# Mutations in an antibody Fv against a Crocosphaera phytochrome domain protein

## The starting interface

The target is a phytochrome chromophore attachment site domain-containing protein from Crocosphaera. Every structure and outcome here is computed, and none is measured.

Target sequence: MGRFAELIQQNNNSKKLMQFAIKELQQVLKVDRVAIYRFASDWSGKFIIESVAANWPKLVGTELSQVKDSAIQETQGGRYLRRESLQVNDIYQTQENDLPLSLLEQSQTKAYLLVPIFNGEKLWGLLGIFQNDRPRQW

Starting Fv: VH: QVQLQQSGDDLVKPGASVKLSCKASGYTFTLHLMDWIKQRPGQGLEWIGRINPFNGGAYYNEIFKGKATLTVDISSSTAYIQLSSLSSEDSAVYFCAREDRKLNDLAYWGQGTSVTVSS VL: DIQMTQSPASLSASVGETVTITCRTSGDIENYLAWYQQKQGKSPQLLVYNANKLADGVPSRFSGSGSVTQYTLKISSLQPEDFGNYYCQHRSSHAYTFGGGTKVEIK

A model of the two together, with the target as the first chain:
Amino acid sequence: MGRFAELIQQNNNSKKLMQFAIKELQQVLKVDRVAIYRFASDWSGKFIIESVAANWPKLVGTELSQVKDSAIQETQGGRYLRRESLQVNDIYQTQENDLPLSLLEQSQTKAYLLVPIFNGEKLWGLLGIFQNDRPRQW
Amino acid sequence: QVQLQQSGDDLVKPGASVKLSCKASGYTFTLHLMDWIKQRPGQGLEWIGRINPFNGGAYYNEIFKGKATLTVDISSSTAYIQLSSLSSEDSAVYFCAREDRKLNDLAYWGQGTSVTVSS
Amino acid sequence: DIQMTQSPASLSASVGETVTITCRTSGDIENYLAWYQQKQGKSPQLLVYNANKLADGVPSRFSGSGSVTQYTLKISSLQPEDFGNYYCQHRSSHAYTFGGGTKVEIK
């Protein structure tokens, strides 16, 4: 799980490569969505690339792609600055969600995993892995 | 309160098609999946498939591919199942059901529609 | 795909008895198992979710237990309204699977 995030740490000119990598990861993990989340300077974020199964709502290219008022923004990078991941097996059974519940519900997400992506020492974004059809133990 | 109101029972001839409806109320129709379940007389429950009203995407139990077609009409908050090439094996009660997202199991069921295929 | 074996297929019991119904799975289903009750001519009703949690309004004489590959529904002090059919159900990533059912009849 976390080792695949290291493969995606290259920048900009690798967008096509990132798209291939997350599609392959989605197929290997048999999950409903894999997405790349890019931090802005104010710790808000945007989903910029995704591979999602056809019957689920898209994030990229929709209003759902922009995320504000998240726990990550409130904590200015939170656990991910410490290179920690978050595993949420069920969005309604967790002690904490780092993404807004309204976003999770509108994207029809039931479980997710967030893994930090670093460019050198700088936290660049997150790799998001999402299960929609059921809760999942990661 | 969530309610699923299914269409009335049908008596149909072999080889025909039938379209059953499930009208939903009490919730935002496009945010929740809808499942269909078959039960033959005196038999257990058999999952047919599910449809996401958000975009009409459906998954089917493999044995129902070609037999069942799931659709939705968002404007009327109604889900449909069409059954084709009916035979006596299709005589059953058909339920629509919706999960409760917090429970992750089918908490809301329609009353069922009985389809009888007369030979 | 996870295979589910529900047993017994039927049982007879008197009012006031305690009965148990078992569901075995071919692999670990991580407690994502539900139990349903269906009375004659009625829709199924959810009794237990997540293996051991009661749905709202379900009497406390019903309980679910088990883990990994073996799960049990227990009905303590059977009441007249408890006779009917019971089904376990697992949700995989792409499908629901129901157990074969257990008919609980009055002795």

Numbering is sequential along each chain, not by an antibody scheme.

CDR-H2 lies along the target's A54–P57 loop, where VH N52, N55 and Y59 form hydrogen bonds and VH F54 rests on target P57. In CDR-H1, VH L33 meets target W56, while VH T30 and L31 reach target Q108 and helical Q106.

CDR-H3 places VH R101 and K102 against target Y92. Target K110, on a strand, forms a salt bridge with VH E99 and a hydrogen bond with VH N104. VL Y32 and R91 cover the target's D133–P135 loop.

Each candidate is compared with the parent sequence, the best design so far.

## The Q106 helix and the loops at Y92 and P135

The first candidate combines VH L31I with VL R91K and is expected to be a much weaker binder. In the parent, the leucine lies against target Q106, while the arginine hydrogen-bonds to the backbone of target D133 and rests on R134, near the like charge of K110. The candidate has no reliable pose, and these conservative changes offer no clear reason why.

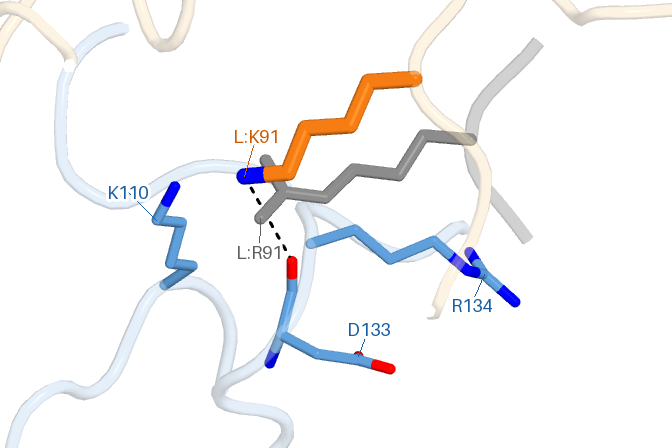
VL R91K near target K110, D133 and R134, with the old side chain gray, the new one orange and the target blue. The close-ups each come from a single predicted structure, whose polar contacts are dashed; the description keeps to bonds found in a majority of the models.

With VH K102Y and VL Y32L, predicted binding is far weaker. A rigid ring replaces the flexible lysine on target Y92, and leucine removes the ring on target P135. Aromatic rings pair well with proline, so that loss may matter, but the placement is too uncertain to tell.

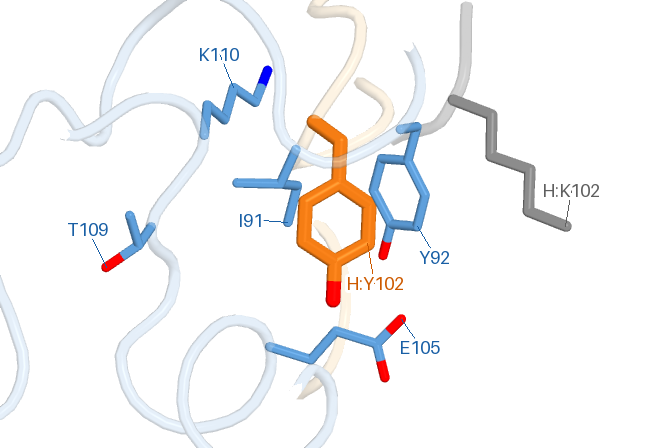
VH K102Y laid onto the parent's pose, near target Y92, E105 and K110.

Pairing VH L31I with VH G57A leaves the score about level, and the parent is retained. Isoleucine gives up the packing on target Q106 and only grazes E105 and Q108. Alanine's methyl group settles against target N55, which glycine scarcely reached, while VH N55 loses its hydrogen bond to that residue's backbone. Gains and losses may cancel.

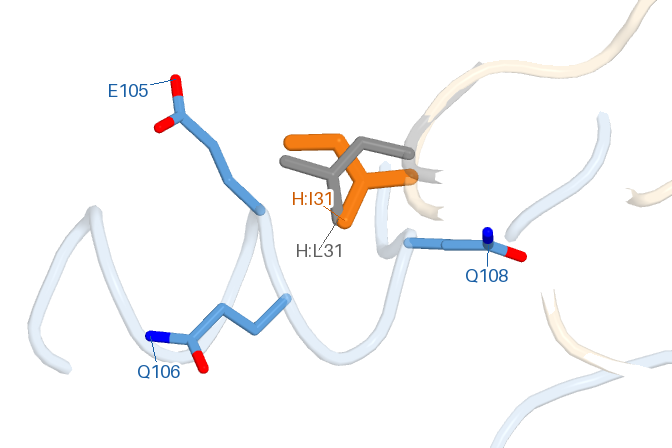
VH L31I beside target E105, Q106 and Q108.

VH T30P with VL Y32K is greatly inferior by the score. The threonine's backbone hydrogen-bonds to target Q108, an arrangement that proline could distort. Lysine replaces the ring on target P135 with a positive charge near target R134 and R136. Either could contribute, though no dependable pose emerges.

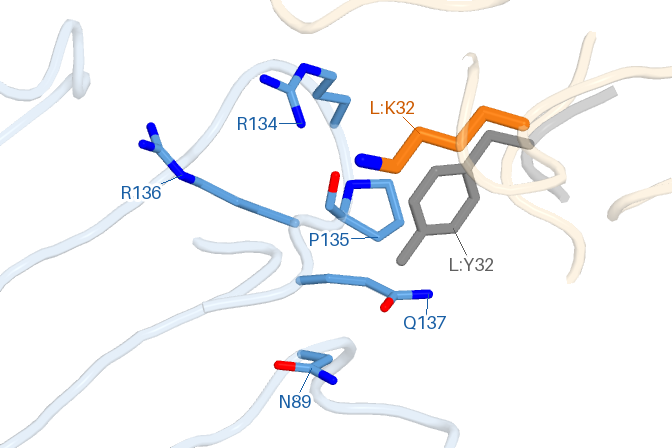
VL Y32K superimposed on the parent's pose, beside target R134, P135 and R136.

## The N55 loop and the surface around K110

Predicted binding is much weaker for VH Y59H with VH K102M. The tyrosine both touches and hydrogen-bonds to target N55, and the shorter histidine may not reach as well. Methionine keeps a flexible chain where lysine met target Y92 but drops the charge. The new contacts cannot be established.

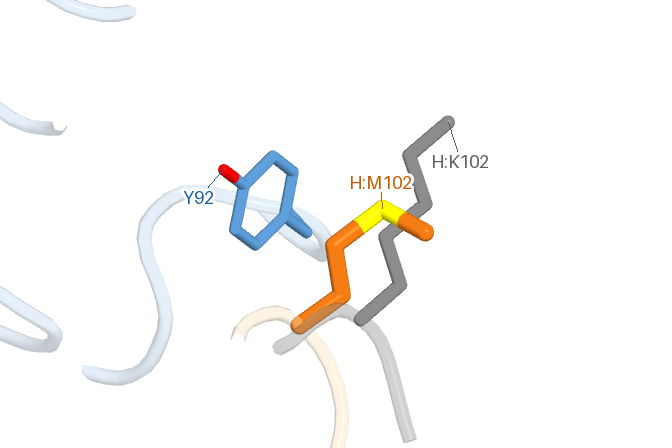
VH K102M placed on the parent's pose, next to target Y92.

A candidate carrying VH G57S and VH N104T is expected to bind far more weakly. Serine adds a hydroxyl near target N55. Threonine, shorter and branched, may fail to reproduce the asparagine's hydrogen bond to target K110 and its packing on K110 and P135. This remains an inference, since the complex is poorly defined.

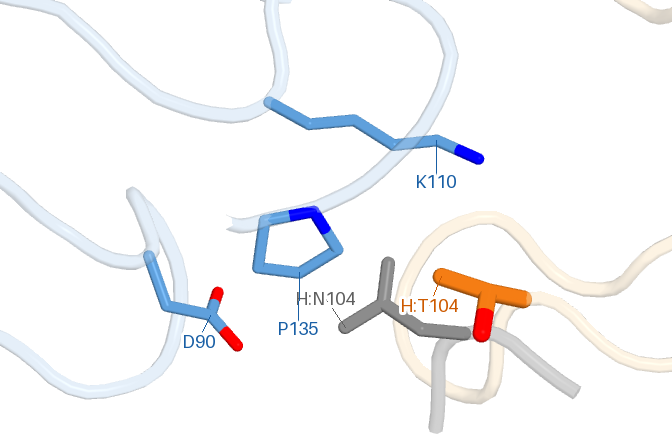
VH N104T near target D90, K110 and P135.

VH F54W and VH R101N together are markedly inferior by the score, with no settled pose. Tryptophan enlarges the ring on target P57. Asparagine probably lacks the reach that lets arginine lie along target Y92 and hydrogen-bond to both it and the backbone of target T109.

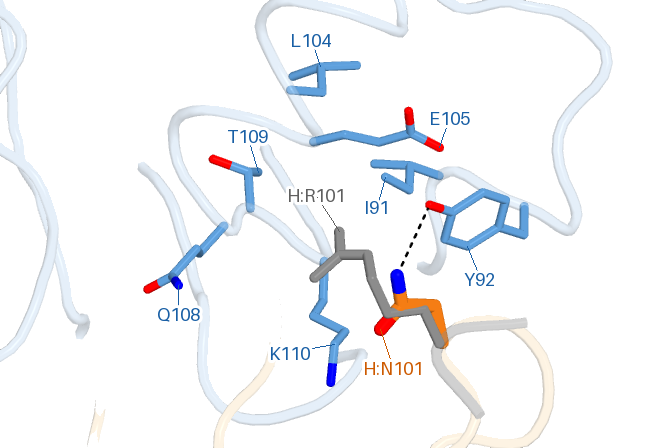
VH R101N among target Y92, E105, T109 and K110.

The combination of VH N52L and VH N55H makes predicted binding far weaker. The parent's asparagines hydrogen-bond to the backbone of the target's A54–N55 segment, and VH N52 also bonds to target Q108. Leucine has no polar side-chain atoms, and histidine presents them differently. A disrupted network is plausible, although the model cannot place this Fv reliably.

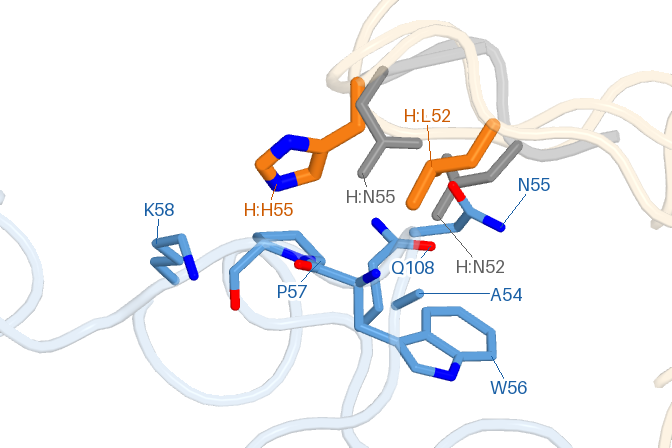
VH N52L and N55H beside target A54, N55, W56 and Q108.

VH K102D plus VL K53Y is expected to be a much weaker binder and has no trustworthy pose. Aspartate shortens the side chain on target Y92 and reverses its charge. The VL lysine only brushes target Q93, which makes the VH mutation the likelier cause without isolating it.

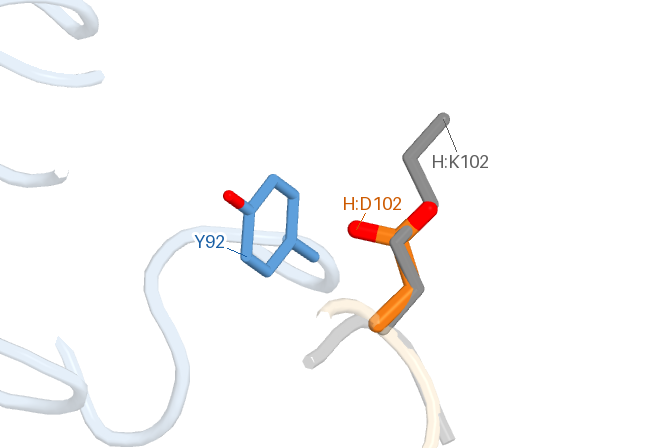
VH K102D overlaid on the parent's pose, next to target Y92.

For VH N52G with VH R101L, predicted binding is far weaker. Neither replacement can make side-chain hydrogen bonds, so links to target N55, Q108, Y92 and T109 are presumably at risk. No convincing placement is found, and the starting design is still the parent.

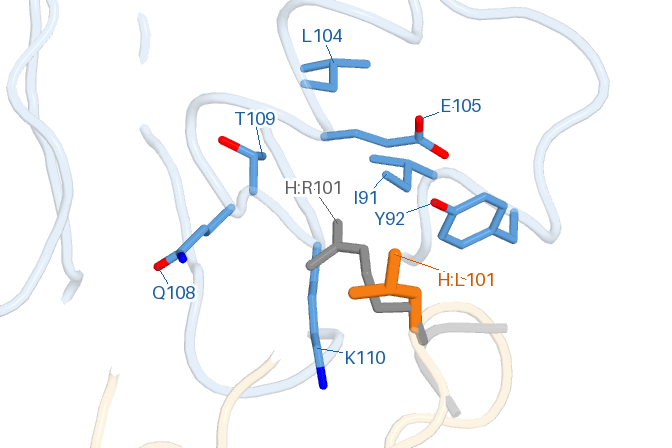
VH R101L laid onto the parent's pose, near target Y92, E105 and T109.

## Around P57, D133 and E105

The candidate with VH F54V and VL R91K is expected to be a stronger binder and becomes the parent sequence. Valine still contacts target P57, suggesting that a ring is unnecessary there. Lysine keeps the hydrogen bond to the target D133 backbone and remains near K110. It leaves target R134, which VL Y32 now contacts.

The gain cannot be assigned to either mutation. VL R91K also appears in the much inferior first candidate, so its effect should be read together with the accompanying mutation.

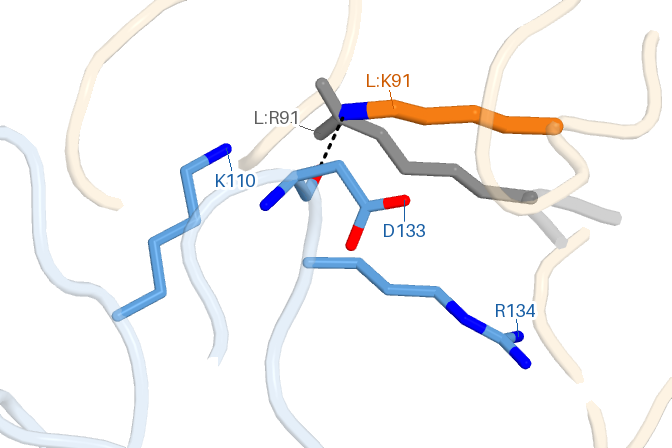
VL R91K beside target K110, D133 and R134.

Adding VH L31I and VH R101K to this parent gives much weaker predicted binding and an unresolved pose. The leucine still meets target Q106, while the arginine now lies against target Y92 and E105 and forms a salt bridge with the latter. Lysine retains the charge but lacks the flat guanidinium group. Since VH L31I appears earlier in a neutral pair, losing arginine is the more suspect change.

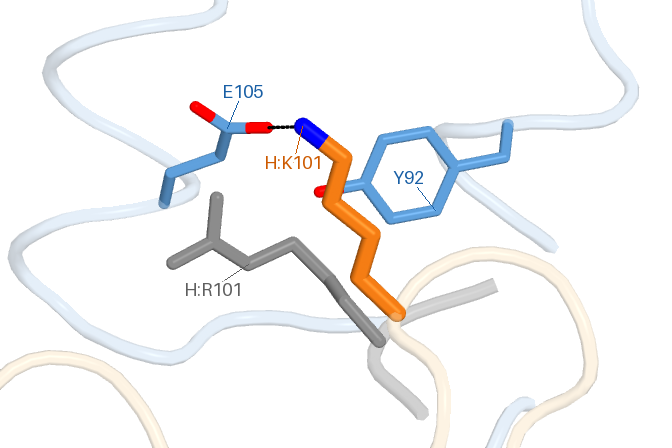
VH R101K near target Y92 and E105.

## Around W56, Q108 and N55

VH T30G with VH L33F is inferior by the score. Glycine loses the backbone hydrogen bond to target Q108, although VH L31 picks one up. Phenylalanine contacts target W56 as leucine did, and VH N55 loses its bond to the target A54 backbone. Added bulk or a looser CDR-H1 may shift the neighboring loop.

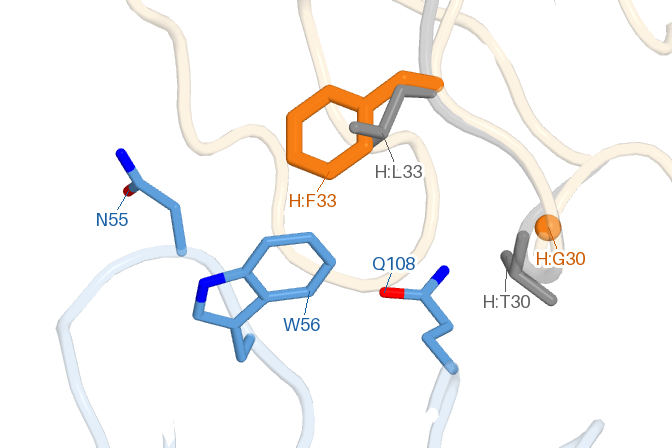
VH L33F and T30G near target N55, W56 and Q108.

With VH G57Q and VH R101H, the Fv is expected to be a far weaker binder. Glutamine introduces a long side chain close to target N55. Histidine, short and mostly neutral, is unlikely to preserve the salt bridge to target E105. The pose is too doubtful to separate these effects.

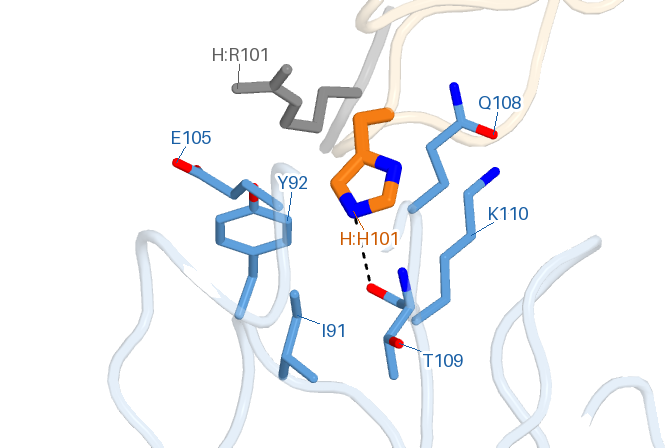
VH R101H among target Y92, E105, Q108 and K110.

Predicted binding is stronger with VH L33Q and VH G57A, and both are carried forward. Glutamine maintains the contact with target W56, and its amide may suit these polar surroundings. Alanine again packs against target N55, while VH N55 ceases to do so. The contacts change too little to explain the gain fully, and neither mutation is tested alone.

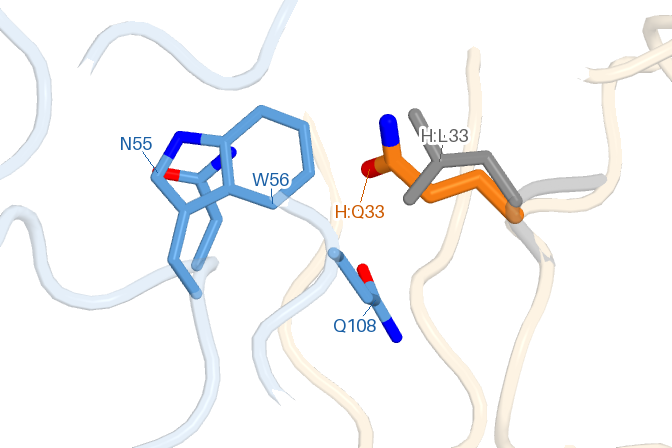
VH L33Q beside target N55, W56 and Q108.

## The resulting Fv

The best design carries VH L33Q, F54V and G57A with VL R91K. It is far superior to the start by the score, and its interface is modelled with confidence.

Final sequence: VH: QVQLQQSGDDLVKPGASVKLSCKASGYTFTLHQMDWIKQRPGQGLEWIGRINPVNGAAYYNEIFKGKATLTVDISSSTAYIQLSSLSSEDSAVYFCAREDRKLNDLAYWGQGTSVTVSS VL: DIQMTQSPASLSASVGETVTITCRTSGDIENYLAWYQQKQGKSPQLLVYNANKLADGVPSRFSGSGSVTQYTLKISSLQPEDFGNYYCQHKSSHAYTFGGGTKVEIK

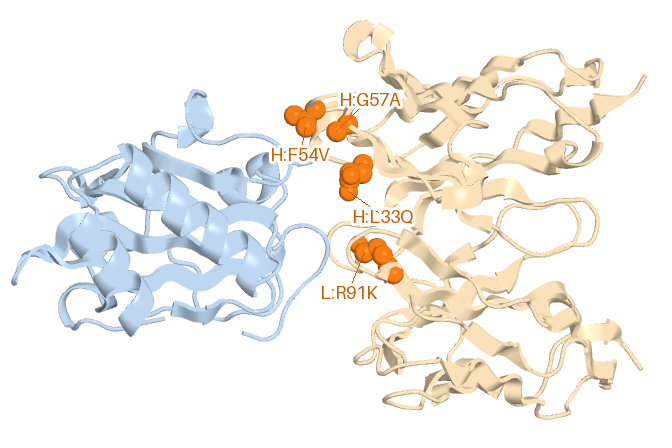
The final complex, with the target pale blue, the Fv pale orange and the side chains that differ from the start as orange spheres.

## What the target wants from a binder

The predictions favor a polar core with modest side chains around the target's N55–P57 loop. Mutations come in pairs throughout, so preferences at single positions are inferred.

At target Y92 and E105, they favor long, basic VH R101 and K102; every candidate replacing either is expected to bind far more weakly. Target K110 is served by acidic VH E99, which is never varied, and the amide of VH N104. The D133–P135 loop suits the ring of VL Y32 and accepts lysine at VL 91.

Along target A54, N55 and Q108, the favored designs keep hydrogen bonds from VH T30, N52, N55 and Y59, with VH L31 on target Q106. They use glutamine at VH 33 against target W56, valine at VH 54 against P57 and alanine at VH 57 against N55.

The predictions argue against bulkier aromatics at VH 33 and 54, anything larger than alanine at VH 57, removing the VL Y32 ring, and stripping polar groups from CDR-H2 or CDR-H3.